# Mutating a minibinder against a Bacillus nakamurai IDEAL domain-containing protein

The target is an IDEAL domain-containing protein from Bacillus nakamurai.

Target sequence: MELERSKLLKNQVQIVINLIQDRKRNNEHSFYDTLLNRLYKIYELLKEERLRNENINGAMRAYLDTNLVKSYSDPLVIELDKLEMLLK

Starting binder sequence: SEYIEMLEDVMDEIMEAAEEIKNGEKDPQELRFELFRLDGRIDFFKEMVEAAKDLDEIDRKKIIKMLEDFKKEIDELKEKVVEMIEEERNQ

Here is the predicted structure of the unmutated complex.
């Protein structure tokens, strides 16, 4: 894995984690727990330089299916889509 | 209600993918990617339902069963798209 891609991935994972944690403080939902569990695993693998095929394919669409989304300009929609594409 | 809407949206997308395959209007590589994303979306849905505290066990099992059936349909569609890709490569 290239060092620059690893840095981009770590940064984007952190952005998404921060957004979810911020929202979770006021609104519990199992989607947040599901996504965080996967993101924590991906982040640990990135730190160990062991990330291989782990992804979040379909996460942005799954988020849109929940009642948590008020608009497509939601920052979490945008940042999830970016991360999903980077991990593709 | 939220879960019913999610199930309907997934079912609608499966039906749309099936129609796109039947009509042959889309690039098979694009169709393959769409099915891959739809499969991943169902996995997130299953995990969310498994962790949901607002569902009783009867409803949880019914929803998981429906999602597993959807994955079987997606697998069948994936096979058709693979055949389309192989046919294009042999021409």
């Amino acid at each position: 894995m290239e060092l620059e891609r690893s840095k981009l991935l770590k940064n984007q994972v952190q952005i998404v984690i921060n957004l979810i944690q911020d929202r979770k403080r006021n609104n519990e939902h199992s989607f947040y727990d599901t996504l965080l569990n996967r993101l924590y695993k991906i982040y640990e693998l990135l730190k160990e330089e062991r990330l291989r095929n782990e992804n979040i394919n379909g996460a942005m669409r799954a988020y849109l299916d929940t009642n948590l989304v008020k608009s497509y300009s939601d920052p979490l929609v945008i940042e999830l889509d970016k991360l999903e594409m980077l991990l593709k | 209600s939220e879960y019913i809407e999610m199930l309907e949206d997934v079912m609608d997308e499966i039906m749309e993918a099936a129609e796109e395959i039947k009509n042959g209007e889309k690039d098979p590589q694009e169709l393959r990617f769409e099915l891959f994303r739809l499969d991943g979306r169902i996995d997130f849905f299953k995990e969310m339902v498994e962790a949901a505290k607002d569902l009783d066990e009867i409803d949880r099992k019914k929803i998981i069963k429906m999602l597993e059936d959807f994955k079987k349909e997606i697998d069948e569609l994936k096979e058709k798209v693979v055949e389309m890709i192989e046919e294009e490569r042999n021409q």

All structures and effects on binding described here are computed predictions, presumably reasonable estimates but not measurements.

## Round 1: K62M

With K62M, the binder is predicted to bind more tightly, and this variant becomes the baseline, the best design so far. Position 62, in the binder's third helix, has no stable target contact as lysine or methionine, so the interface does not explain the gain.

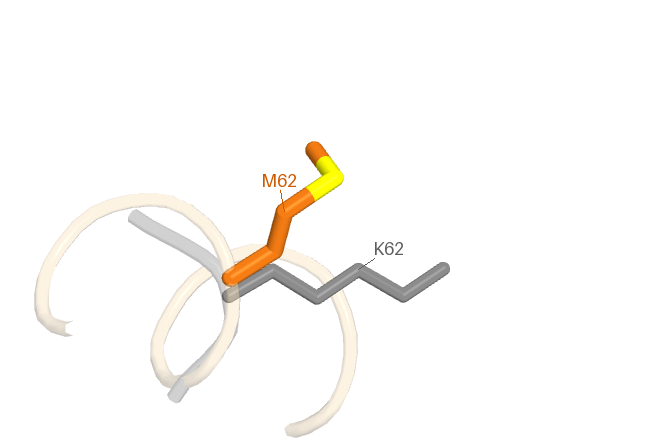
K62M, with the old side chain gray and the new one orange; target residues, blue in these close-ups, are too distant to appear. Dashes in these pictures mark polar contacts in a single prediction; the discussion ignores those that don't recur across predictions.

## Round 2: E13D

E13D is expected to give a stronger binder and is kept. In the first helix, Glu13 forms a salt bridge with target Arg61, whereas the shorter aspartate only grazes it. The charge is preserved, but the looser contact offers no obvious reason for the improvement.

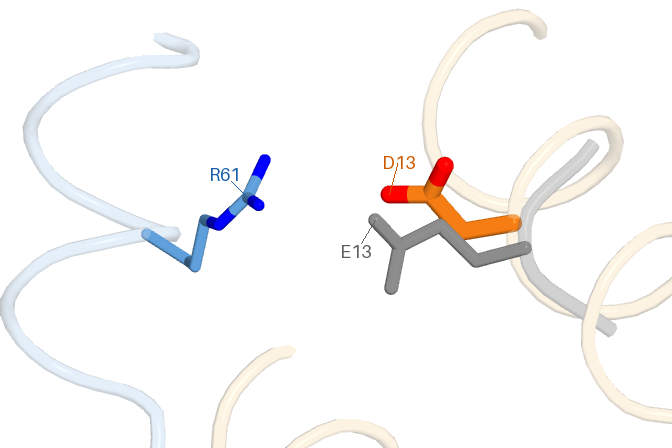
E13D beside target Arg61.

## Round 3: D9N

D9N leaves predicted binding essentially unchanged and is not adopted. Asp9, in the first helix, lies near the similarly charged target Asp65; the neutral asparagine instead hydrogen-bonds to it and rests against it. This chemistry looks more suitable, yet brings no clear benefit.

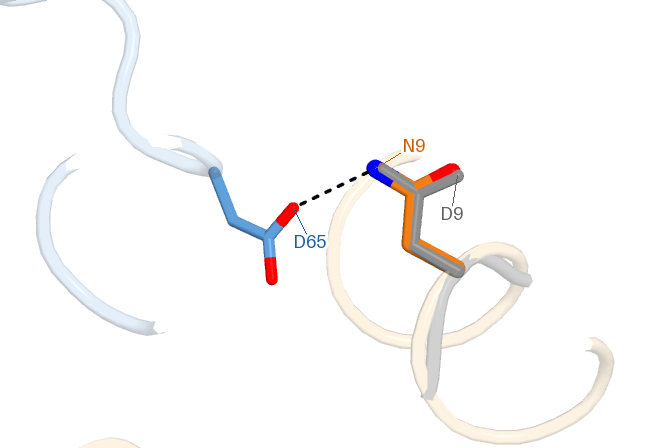
D9N beside target Asp65.

## Round 4: F44M

Predicted binding is weaker with F44M, so the baseline stands. Phe44, in the second helix, lies against target Thr34, Leu35, Arg38, Ile56, Gly58, Ala59 and Ala62. Methionine reaches target Phe31 but gives up Leu35, Ile56 and Gly58. Its flexible chain may fit this largely nonpolar patch less snugly.

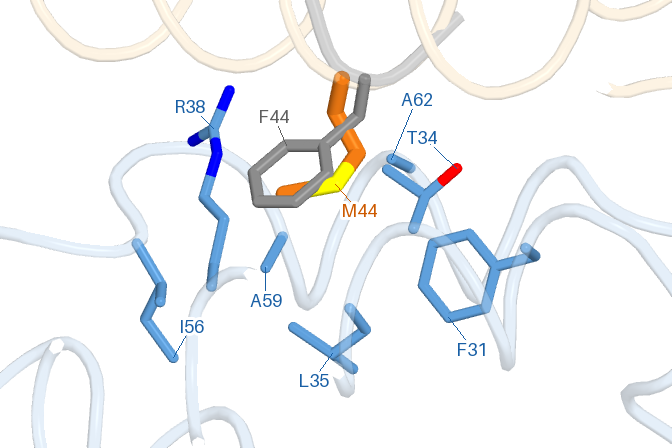
F44M among target Phe31, Thr34, Leu35, Arg38, Ile56, Ala59 and Ala62.

## Round 5: R37Y

The R37Y variant is predicted to bind more weakly and is discarded. Arg37, in the second helix, only brushes target Asn57, Gly58 and Glu84. Tyrosine contacts target Asn57 and Lys88, hydrogen-bonding to the latter. Losing a positive charge near Glu84 may outweigh these additions.

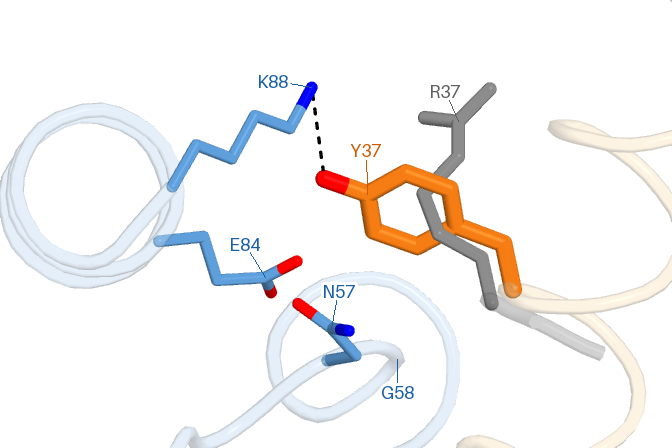
R37Y with target Asn57, Gly58, Glu84 and Lys88.

## Round 6: V10A

V10A is expected to make a much weaker binder and is dropped. Val10, in the first helix, makes only glancing contact with target Asp65, and alanine has no lasting contact. Binder Glu2 also loses its hold on target Asn67, suggesting that valine's bulk helps position this helix.

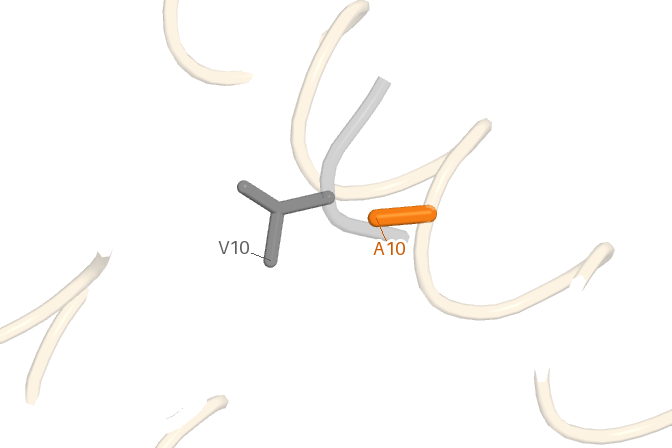
V10A, with the old binder laid onto the new pose and no target residue near enough to draw.

## Round 7: R37S/F44V

With R37S/F44V, predicted binding is far weaker, and neither mutation is kept. No reliable docking arrangement emerges, so new contacts cannot be described. The pair removes both the charge near target Glu84 and the broadly packed ring at binder position 44, and their effects cannot be separated.

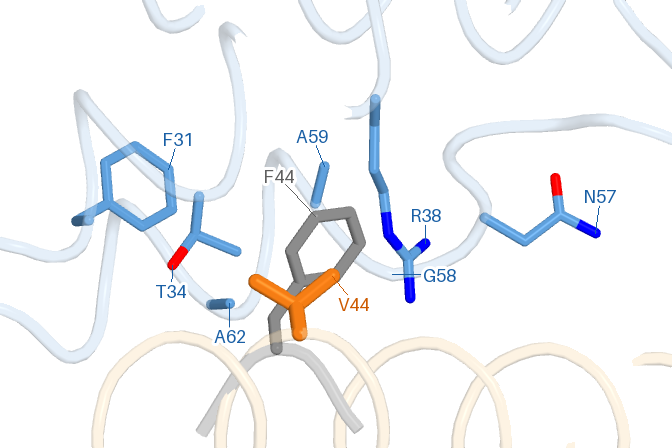
F44V with target Phe31, Thr34, Arg38, Asn57, Gly58, Ala59 and Ala62.

## Round 8: F44E

The F44E variant is predicted to bind far more weakly and is rejected. Its placement on the target is uncertain. Burying a carboxylate where phenylalanine meets target Leu35, Ile56 and Ala59 is probably costly, even with target Arg38 nearby.

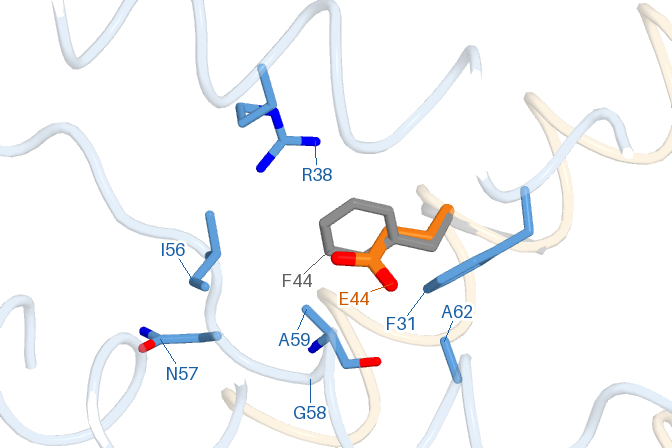
F44E laid onto the earlier design's pose, near target Phe31, Arg38, Ile56, Asn57, Gly58, Ala59 and Ala62.

## Round 9: E2Y/I4M/R37K

E2Y/I4M/R37K is expected to be a far weaker binder, leaving the baseline in place. In the baseline's first helix, Glu2 hydrogen-bonds to target His29 and the backbone of target Asn67, while Ile4 has no consistent contact. Replacing Glu2 is a plausible cause, but the variant has no trustworthy pose and the mutations are not separated here.

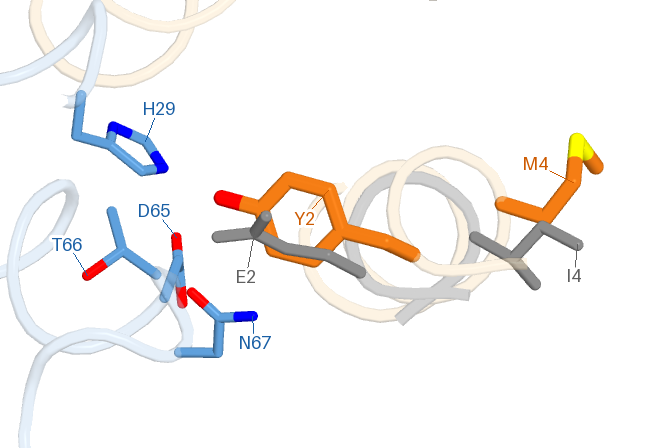
E2Y and I4M, with target His29, Asp65, Thr66 and Asn67.

## Round 10: F33W/F44I

Predicted binding is stronger with F33W/F44I, which becomes the baseline. In the second helix, the larger Trp33 keeps phenylalanine's contact with target Lys88 and adds target Asn57. Ile44 covers less ground than phenylalanine, resting on target Phe31 and Ala59, while binder Phe45 gains target Ala62 and Asp65. A compact hydrophobic residue thus seems acceptable at position 44, though neither mutation can take the credit alone.

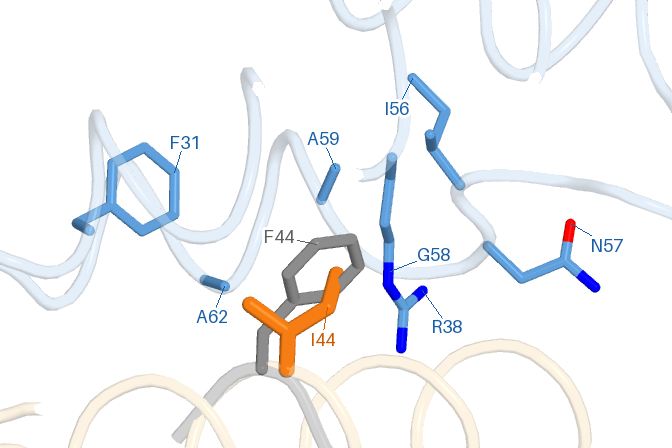
F44I with target Phe31, Arg38, Ile56, Asn57, Gly58, Ala59 and Ala62.

## Round 11: A51I

The A51I variant is predicted to bind more tightly and is carried forward. Ala51, at the end of the second helix, scarcely reaches target Ser30; isoleucine packs against both Ser30 and target Asp33. The larger side chain probably fills spare room at the edge of the interface.

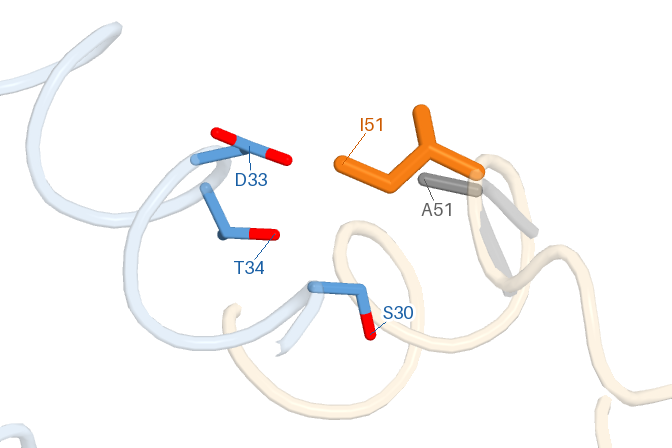
A51I beside target Ser30, Asp33 and Thr34.

## Round 12: D9N/R32L/F36E

D9N/R32L/F36E is expected to be a stronger binder, and all three mutations are retained. Asn9 again replaces a like-charge approach to target Asp65 with a hydrogen bond. In the second helix, position 32 has no regular target contact and position 36 only skims target Asn57, before and after. Since D9N alone was neutral earlier, the gain may depend on its partners or on the changed baseline.

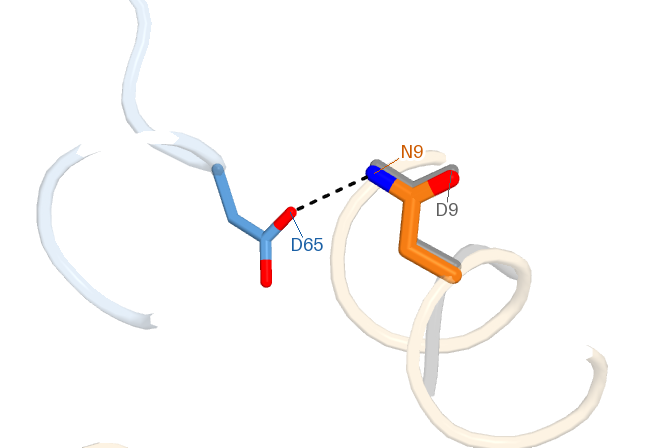
D9N next to target Asp65.

## Round 13: G40N

G40N makes predicted binding much weaker and is set aside. Gly40, in the second helix, hardly meets target Asn57, whereas asparagine hydrogen-bonds to its backbone and to target Arg38. However, binder Arg41 loses target Gly58, and binder Ile51 loses target Asp33. The added side chain may hold the helix away from the surface.

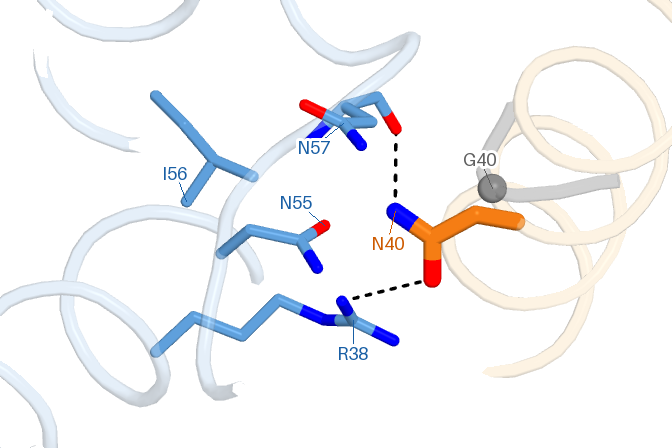
G40N with target Arg38, Asn55, Ile56 and Asn57.

## Round 14: R37K

With R37K, predicted binding is about the same, and the baseline keeps arginine. Lysine makes the same faint contacts with target Asn57, Gly58 and Glu84. This fits a preference for positive charge here and makes R37K a less likely cause of the loss in round 9.

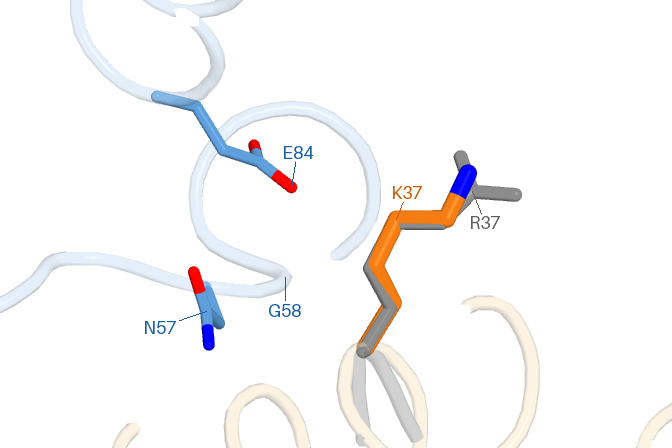
R37K near target Asn57, Gly58 and Glu84.

## Round 15: E2R/R37S

The E2R/R37S variant is predicted to bind more weakly and is not kept. Arg2 rests on target His29 but lacks glutamate's hydrogen bonds and its contacts with target Thr66 and Asn67. Ser37 remains in marginal contact, without a charge to complement target Glu84. Either change could contribute.

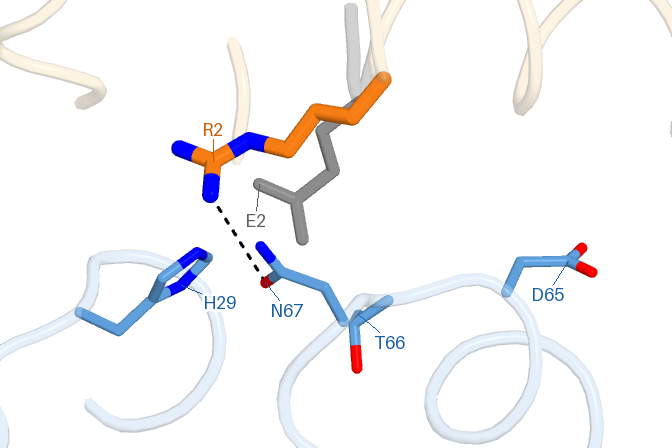
E2R with target His29, Asp65, Thr66 and Asn67.

## Round 16: A52D

Predicted binding holds roughly steady with A52D, which is not adopted. Position 52 lies in the loop after the second helix, where alanine and aspartate alike only graze target Ser30. Some contacts shift elsewhere, but this peripheral site appears to tolerate a charge.

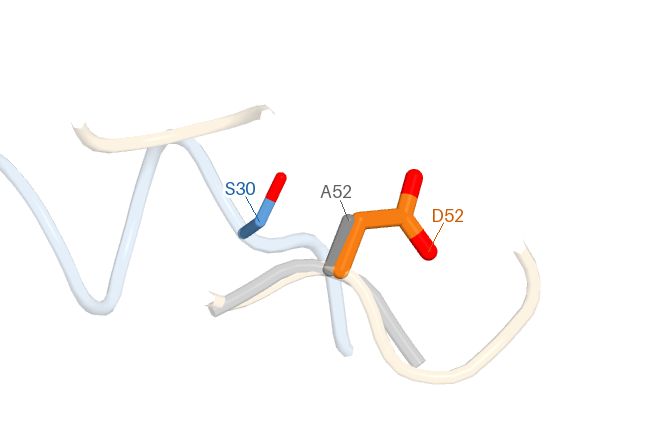
A52D beside target Ser30.

## Round 17: R41A/I44V/I74A

R41A/I44V/I74A is expected to be a stronger binder and becomes the baseline. In the second helix, Ala41 retains arginine's packing against target Gly58, Arg61 and Ala62. It gives up a salt bridge to target Asp65 and a backbone hydrogen bond with target Asn57, but also removes a positive charge beside Arg61.

Val44 keeps target Phe31 and exchanges target Arg38 and Ala59 for Ala62. Position 74, in the third helix, has no stable contact either way. Elsewhere, binder Asp13 settles against target Arg61, while binder Glu2 loses target Thr66 and Asn67. Smaller side chains may let the helix seat more closely, although no mutation is isolated. The contrast with round 7 suggests that the effect of Val44 depends on its surroundings.

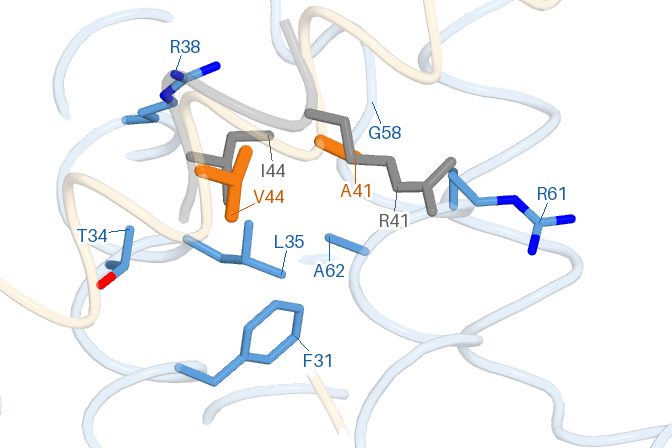
I44V and R41A with target Phe31, Thr34, Leu35, Arg38, Gly58, Arg61 and Ala62.

## What the predictions favor

The round 17 design is the best overall. It has a confidently modelled interface and is predicted to bind far more tightly than the starting design.

Final binder sequence: SEYIEMLENVMDDIMEAAEEIKNGEKDPQELLWELERLDGAIDVFKEMVEIAKDLDEIDRKMIIKMLEDFKKEADELKEKVVEMIEEERNQ

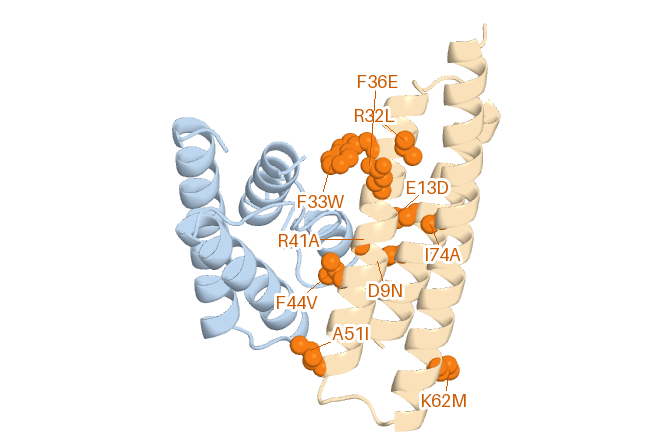
The final complex, with the target pale blue, the binder pale orange and side chains that differ from the start as orange spheres.

The predictions favor a hydrophobic face on the binder's second helix. Val44, Phe45 and Met48 gather around target Phe31, Ala41 lies against target Gly58, Arg61 and Ala62, and Ile51 extends the packing to target Ser30. At the other end, the aromatic Trp33 meets target Met85 and Lys88. Small side chains at 41 and 44 are favored only as tested, in combination with other mutations.

Complementary polar groups surround this face. Binder position 37 appears to prefer a positive charge, with Arg37 ultimately bridging to target Asp81 and Glu84. Binder Glu47 pairs with target Arg38 and binder Asp13 with target Arg61, while the binder's Asn9 and Glu2 hydrogen-bond to the target's Asp65 backbone and His29, respectively.

The predictions argue against glutamate or methionine at binder position 44, tyrosine at 37, alanine in place of Val10 and asparagine in place of Gly40. With less certainty, they also discourage replacing Glu2. Extra hydrogen bonds alone do not ensure stronger predicted binding, and fit and charge appear to matter more on this surface.